Substitutions in a minibinder against a peptidase C39 domain-containing protein

The target is a peptidase C39 domain-containing protein.

Target sequence: MRRIVHQTQPTPLSCIATCLAMLVGRKAHFVDAEFTQDYGQQKVDVPMALAPFNIMCKPQLAAGVHQLATGSLYLATVPSLMSAGLFHQIIIDTRSGKVEVFDPGQGVSKTTQYYVPPESPTLNPDSQFYDRLAFPLRTWILDYELVILDDAD

Starting binder sequence: NEDEEEELEFKKLMGAPDFSDNFSIEELKKRIERAKRKKEKFVKEYEKKGKKTKLKKEFYKVRLIGFEDSIEYLKMLLEEKKEEEKQ

Co-folded model of the target and the binder:
Amino acid sequence: MRRIVHQTQPTPLSCIATCLAMLVGRKAHFVDAEFTQDYGQQKVDVPMALAPFNIMCKPQLAAGVHQLATGSLYLATVPSLMSAGLFHQIIIDTRSGKVEVFDPGQGVSKTTQYYVPPESPTLNPDSQFYDRLAFPLRTWILDYELVILDDAD
Amino acid sequence: NEDEEEELEFKKLMGAPDFSDNFSIEELKKRIERAKRKKEKFVKEYEKKGKKTKLKKEFYKVRLIGFEDSIEYLKMLLEEKKEEEKQ
Repeated sequence: MRRIVHQTQPTPLSCIATCLAMLVGRKAHFVDAEFTQDYGQQKVDVPMALAPFNIMCKPQLAAGVHQLATGSLYLATVPSLMSAGLFHQIIIDTRSGKVEVFDPGQGVSKTTQYYVPPESPTLNPDSQFYDRLAFPLRTWILDYELVILDDAD
Repeated sequence: NEDEEEELEFKKLMGAPDFSDNFSIEELKKRIERAKRKKEKFVKEYEKKGKKTKLKKEFYKVRLIGFEDSIEYLKMLLEEKKEEEKQ
């Protein structure tokens, strides 16, 4: 099972590119330079960007009252915390049987919150892992389920 | 199709984290009030629409929670800033 290594988005507009970078194991600033402008111009989409890396995207238009399946990997759209009314992109990973969240906003600044699972010890002030910037994820839109084609289960 | 059109419209709403580390108390108050006004406008505009698909109802719920979470987050930053300035 391929592990995702977190990366912080390099610019305010690079959340999607940073999620892609985490999925393919490349540096976020390189993927952002290759992807973000073309994506905004509708010259590329997520399936096209991930196909060369043997990652298949299964479209999901499933909003956030759904229980997340175990054993899955998702790209999800979530509300932006800083920009009320706008949206942000994260990775939700349930392949281990637990919900893991990878938010490109983590590490952006000393005041920028990032999403974590509601049960995360980072939300507990008594935990050694407490982080005041952690914010409980409670709603989402699942954009894609991702299938890594070279993954030998 | 209608679901594809809704997804495209939704993705145009992608917003970025603010990279600033230094918000004044006045700026945080302004952002909270702006977020409250945007929420009120969004609710009023949604309630005016007569026909609502299942997907539009779900996106409404996500956006409404998003406004509430953003306001909660901004209020937390405001209280932290007030506490810092008392010291």

All structures and outcomes here are computed predictions, and experiments might show something different.

Trial 1 makes I65Y + G66I + Y73Q, and the binder is predicted to bind far less tightly. In the starting design, I65 on helix 3 rests against target R138 and T139, G66 grazes target P79, and Y73 touches target L81, M82 and Q113 while hydrogen bonding to the backbone of target T111. The variant cannot be placed reliably, so no single substitution can be blamed. The start remains the working design.

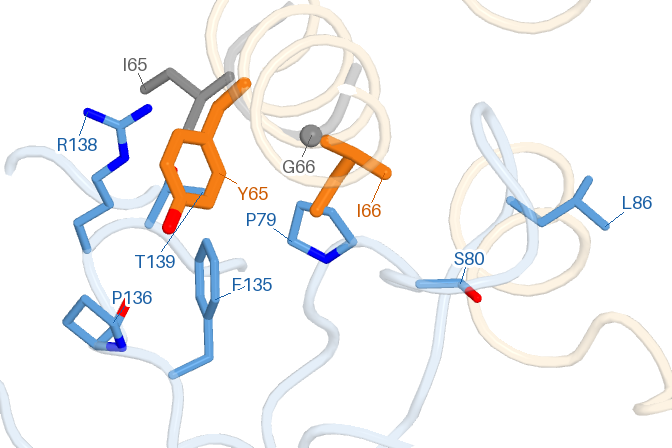
I65Y and G66I are laid onto the earlier pose near target P79, R138 and T139, with old side chains gray, new ones orange and target residues blue. Each close-up shows one of several predicted models, with close polar atoms joined by dashes; the text goes by what most predictions agree on, which may be fewer bonds.

In trial 2, the prediction places D21E about level with the working design. Binder D21, in a loop, hydrogen bonds to target S109 and touches target K110. The longer glutamate keeps only a contact with S109, which suggests that the hydrogen bond contributes little. The substitution is not kept.

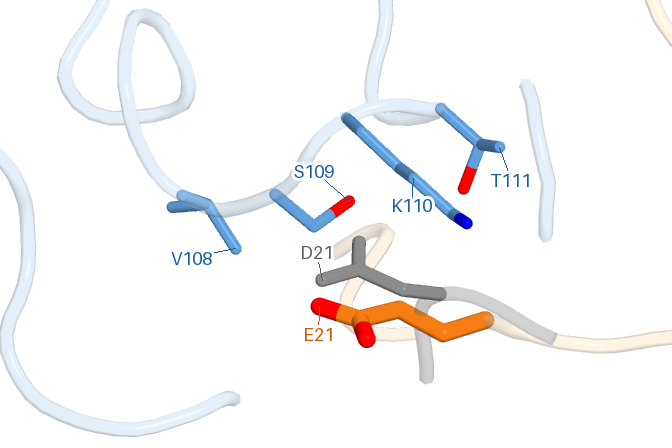
D21E is shown beside target V108, S109, K110 and T111.

Trial 3 examines F19L + A35L + E58Y, and predicted binding is greatly diminished. The ring of binder loop residue F19 lies against target Q9, P10, T11, P12 and V108, whereas leucine meets only target M82. Binder L35 on helix 2 gains contact with target A84, and Y58 on helix 3 reaches target H66, W140 and I141, but binder S70 and Y73 no longer pack against target L81. Leaving the patch that the ring covered is a plausible cause, though it is not isolated. All three are discarded.

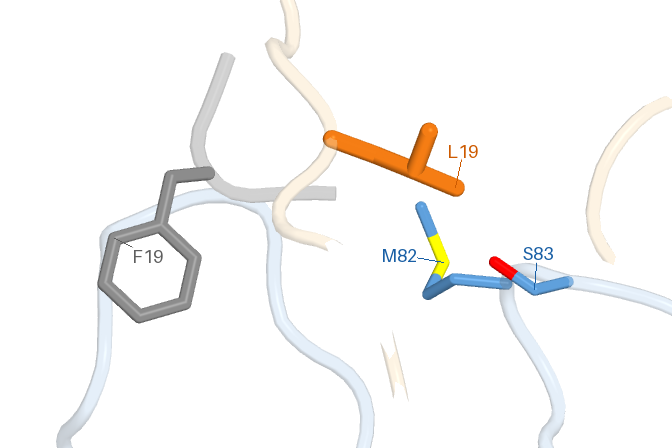
F19L is shown near target M82 and S83, with the old binder laid onto the new pose.

In trial 4, the G66M variant's modelled grip on the target is far looser than before. Binder G66 sits on helix 3 just within reach of target P79, and with methionine there the complex has no dependable structure. Glycine has no side chain, so the likely reading is that this spot lacks room for a large one. That would also fit G66I in trial 1. Glycine stays.

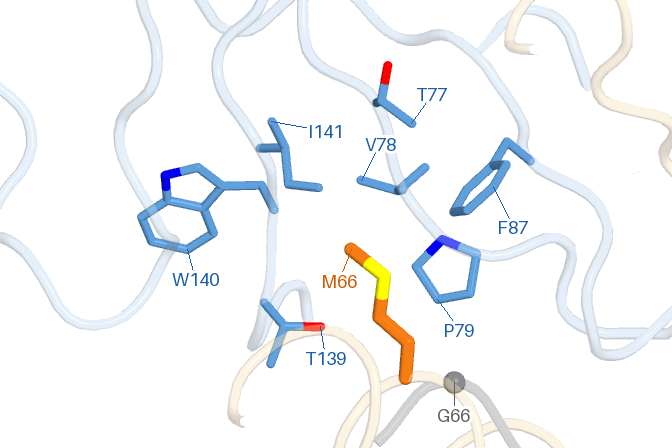
G66M is shown with target P79, F87, T139 and I141.

According to the prediction for trial 5, F23V + V62M + D69A makes the binder worse at holding the target. In the binder loop, V23 loses the contact F23 has with target M82. On helix 3, A69 cannot keep the salt bridge to target R138, while M62 extends beyond target P79 and I141 to T77, V78, F87 and W140. Binder S70 and Y73 again lose their packing against target L81. Wider contact at one position does not ensure a better interface, and the set is dropped.

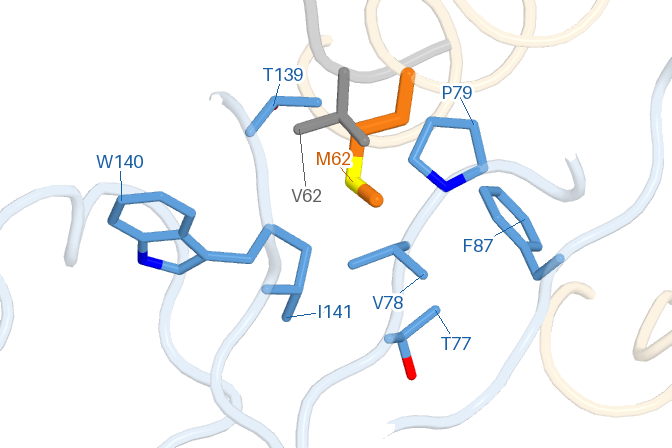
V62M is shown among target T77, P79, F87, W140 and I141.

With F10Y + I65F + E80D in trial 6, the binder is predicted to bind less tightly. On helix 1, Y10 keeps the ring contacts with target T77, F87 and I141 and adds a hydrogen bond to target D143. On helix 3, F65 loses contact with target R138, and the shorter D80 keeps its salt bridge to target R132 but no longer lies against it. These losses may outweigh the new bond. The working design is unchanged.

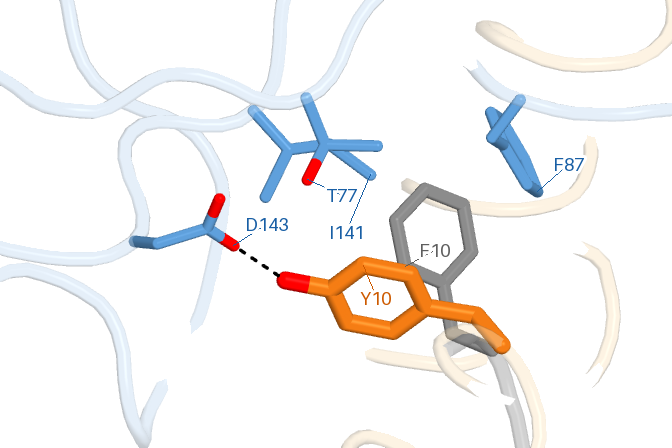
F10Y is shown with target T77, F87, I141 and D143.

In trial 7, modelling places K38Y + D69R + Y73H far below the working design. Binder K38 on helix 2 only skims target A84, but D69 pairs with target R138 and Y73 covers target L81 and M82. Arginine at binder position 69 would bring two positive charges together, a possible source of trouble. No trustworthy pose emerges to check this, and the variant is set aside.

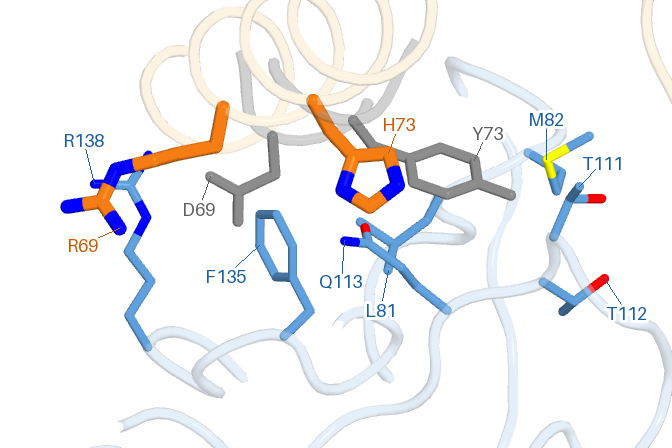
Y73H and D69R are laid onto the earlier pose near target L81, M82, F135 and R138.

Trial 8 examines P17Q, and predicted binding is enhanced. In the binder loop, glutamine keeps proline's contacts with target Q9 and H88, gives up target T112, and gains a backbone-to-backbone hydrogen bond with target P12. Proline has no backbone NH and restricts the chain's shape, so the benefit may come mainly from freeing the backbone. P17Q enters the working design.

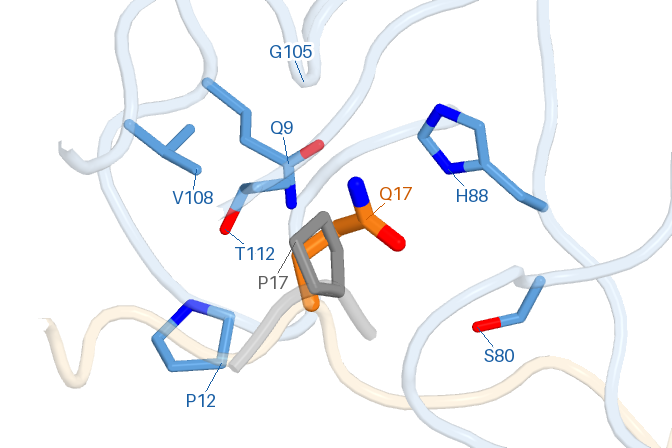
P17Q is shown with target Q9, P12, H88 and T112.

In trial 9, the A16P variant's computed grip is about as tight as before. This binder loop position trades contact with target P12 for target L13 and keeps its backbone hydrogen bond to target S83. Changes elsewhere seem to balance, with binder M14 reaching target C15, for example, as binder F10 leaves target T77. Proline is tolerated but is not adopted from this trial.

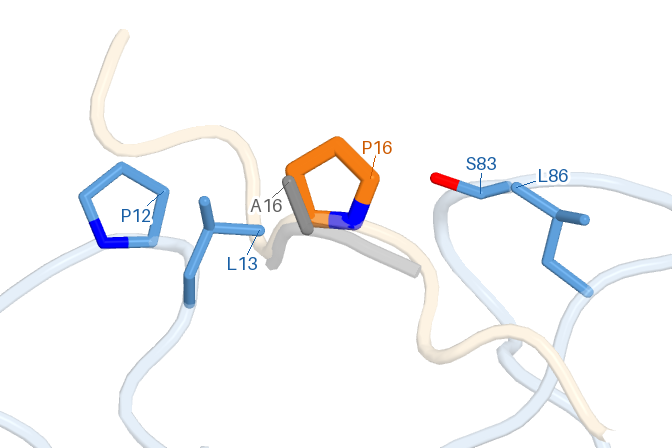
A16P is shown beside target P12, L13, S83 and L86.

The prediction for trial 10 is that Q17I makes the binder little better or worse at holding the target. Isoleucine touches target Q9 and V108 instead of Q9 and H88, and the backbone bond with target P12 survives. That such different side chains do similarly well supports the backbone explanation for trial 8. The working design keeps Q17.

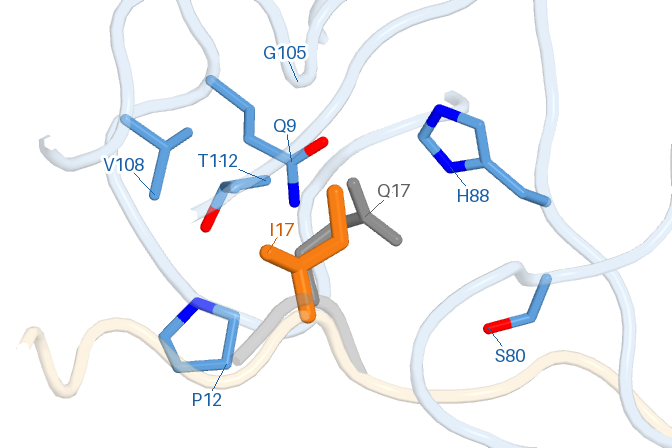
Q17I is shown with target Q9, P12, H88 and V108.

With M76Q in trial 11, the binder is expected to bind about as tightly. On helix 3, both methionine and glutamine only brush target Q113, so polarity probably matters little at this edge of the interface. The substitution is not kept.

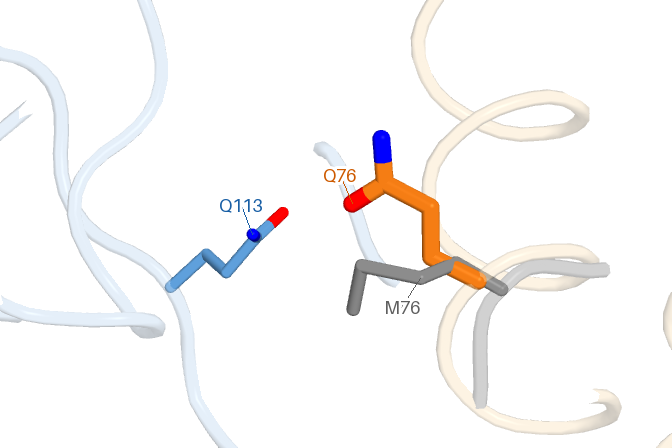
M76Q is shown next to target Q113.

In trial 12, the prediction places F10Y + A16P + F59I above the working design. Binder Y10 adds a hydrogen bond to target D143 through its hydroxyl and a contact with target L61. Binder P16 touches both target P12 and L13, while I59 on helix 3 largely withdraws from target I141. Nearby, binder V62 gains contact with target W140. A16P alone is neutral and F10Y also appears in a losing set, so the credit belongs to the combination. All three are carried forward.

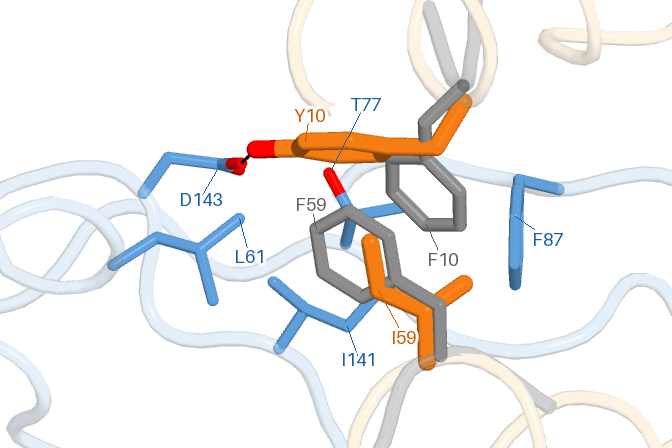
F10Y and F59I are shown with target L61, T77, F87, I141 and D143.

Trial 13 examines Y10L + P16F + E58T, and predicted binding is essentially unaffected. Binder L10 retains target F87 and I141 but loses L61, T77 and the bond to D143. Binder F16 loses the backbone bond to target S83, and T58 touches target H66 as glutamate does. The contacts do not explain why these losses cost so little, but the D143 bond seems dispensable. Nothing is adopted.

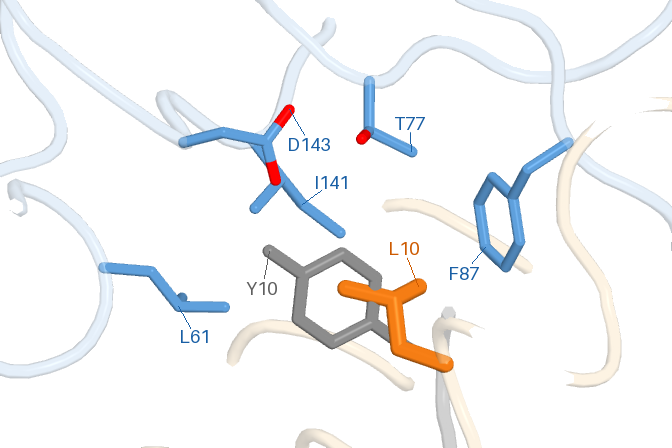
Y10L is shown with target L61, T77, F87, I141 and D143.

In trial 14, the Q17W + D69F + E80Y variant has a looser predicted grip than before. Binder W17 reaches target M82, G105, V108 and T112 but loses the backbone bond with target P12. Binder F69 and Y80 lie against target R138 and R132 respectively, replacing salt bridges. The added aromatic surface apparently fails to repay the lost polar interactions, though their separate costs are unknown. The set is rejected.

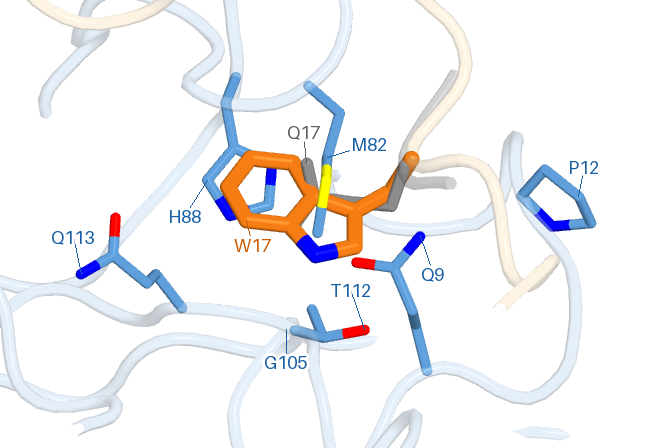
Q17W is shown among target Q9, P12, M82, G105 and T112.

Trial 15 makes E6D + S20N + R34S, which in the prediction leaves the binder about as good at holding the target. Binder positions 6 and 34, on helices 1 and 2, have no lasting target contact before or after. Binder loop position 20 bonds to target T111 through its backbone, which asparagine preserves. The working design stands.

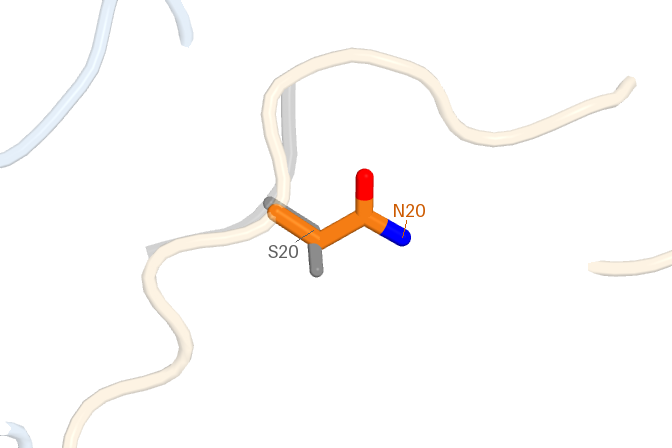
S20N is shown with no target residue close enough to be drawn.

With K61I + F67Y + Y73F in trial 16, the binder is modelled to bind about as tightly. On helix 3, position 61 stays clear of the target, and Y67 keeps a ring against target A84 and G85. Binder F73 retains target M82 and Q113 but loses L81 and, lacking a hydroxyl, the bond to T111. New polar contacts from binder K11 to target T77, Q89 and D143 may compensate. None of the three is kept.

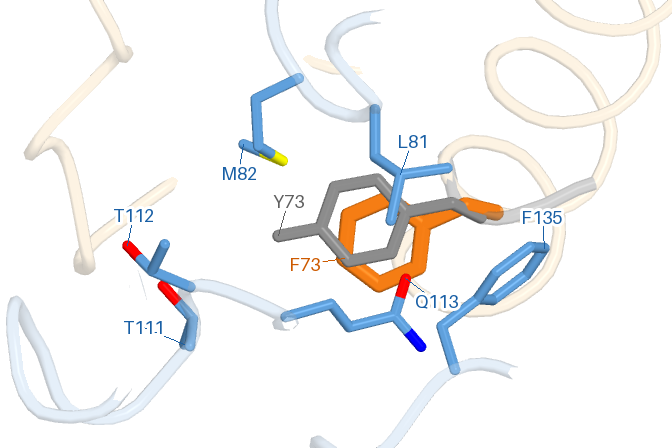
Y73F is shown with target L81, M82, T111 and Q113.

In trial 17, modelling puts E58A roughly level with the working design. Binder E58 on helix 3 leans on target H66, while alanine merely grazes target A63. The H66 contact therefore seems to add little. The working design retains E58.

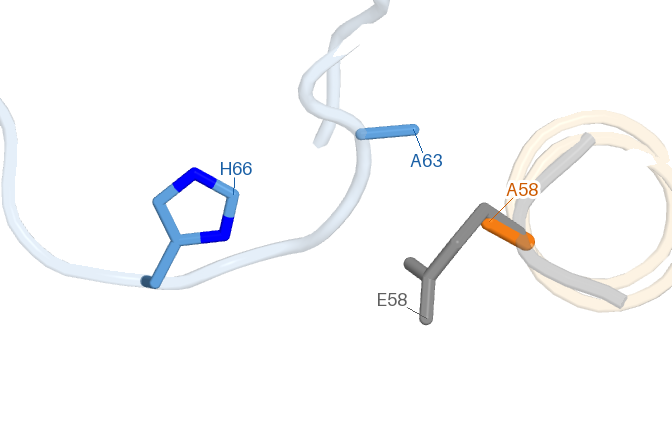
E58A is shown beside target A63 and H66.

Trial 18 examines V62A, and predicted binding is diminished. Binder V62 on helix 3 nestles among target P79, F87, W140 and I141, and alanine reaches only F87. Removing two methyl groups probably leaves this hydrophobic site underfilled. Valine stays.

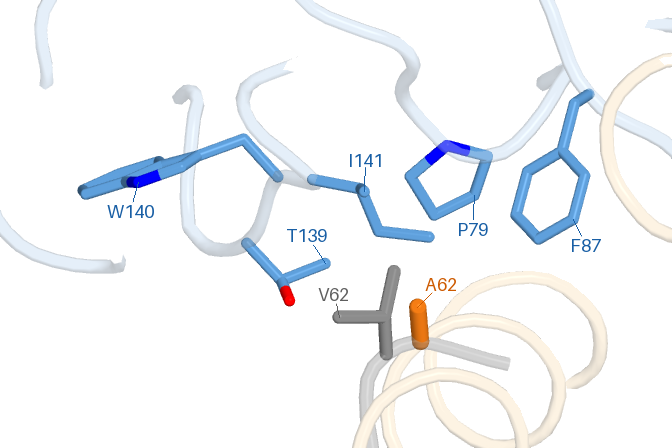
V62A is shown among target P79, F87, W140 and I141.

The best design overall is the one from trial 12. It carries F10Y + A16P + P17Q + F59I and is predicted to bind better than the start, with a confidently modelled interface.

Final binder sequence: NEDEEEELEYKKLMGPQDFSDNFSIEELKKRIERAKRKKEKFVKEYEKKGKKTKLKKEIYKVRLIGFEDSIEYLKMLLEEKKEEEKQ

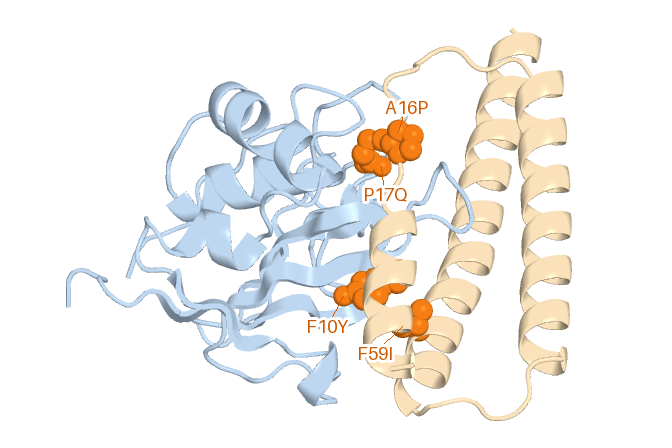
The final complex is shown with the target pale blue, the binder pale orange, and the side chains of F10Y, A16P, P17Q and F59I as orange spheres.

The predictions favor a binder that combines backbone hydrogen bonds from its loop with well-fitted hydrophobic side chains. Binder L13 and G15 pair with the backbone of target F87, and position 17 does best with a residue that pairs with target P12, as glutamine and isoleucine do and proline and tryptophan do not. Binder position 10 suits a hydrophobic side chain against target F87 and I141, position 62 prefers valine to alanine, and position 66 appears best left as glycine.

On the weaker evidence of combined substitutions, the predictions also favor keeping binder F19 against target Q9 to P12, F23 and a tyrosine or phenylalanine at 73 against target M82, and I65 and the acidic D69 beside target R138. Binder positions 16, 21, 58 and 76 tolerate some change. The changes to avoid appear to be adding bulk at 66, shrinking 62, removing the ring at 19, and giving up the charge at 69.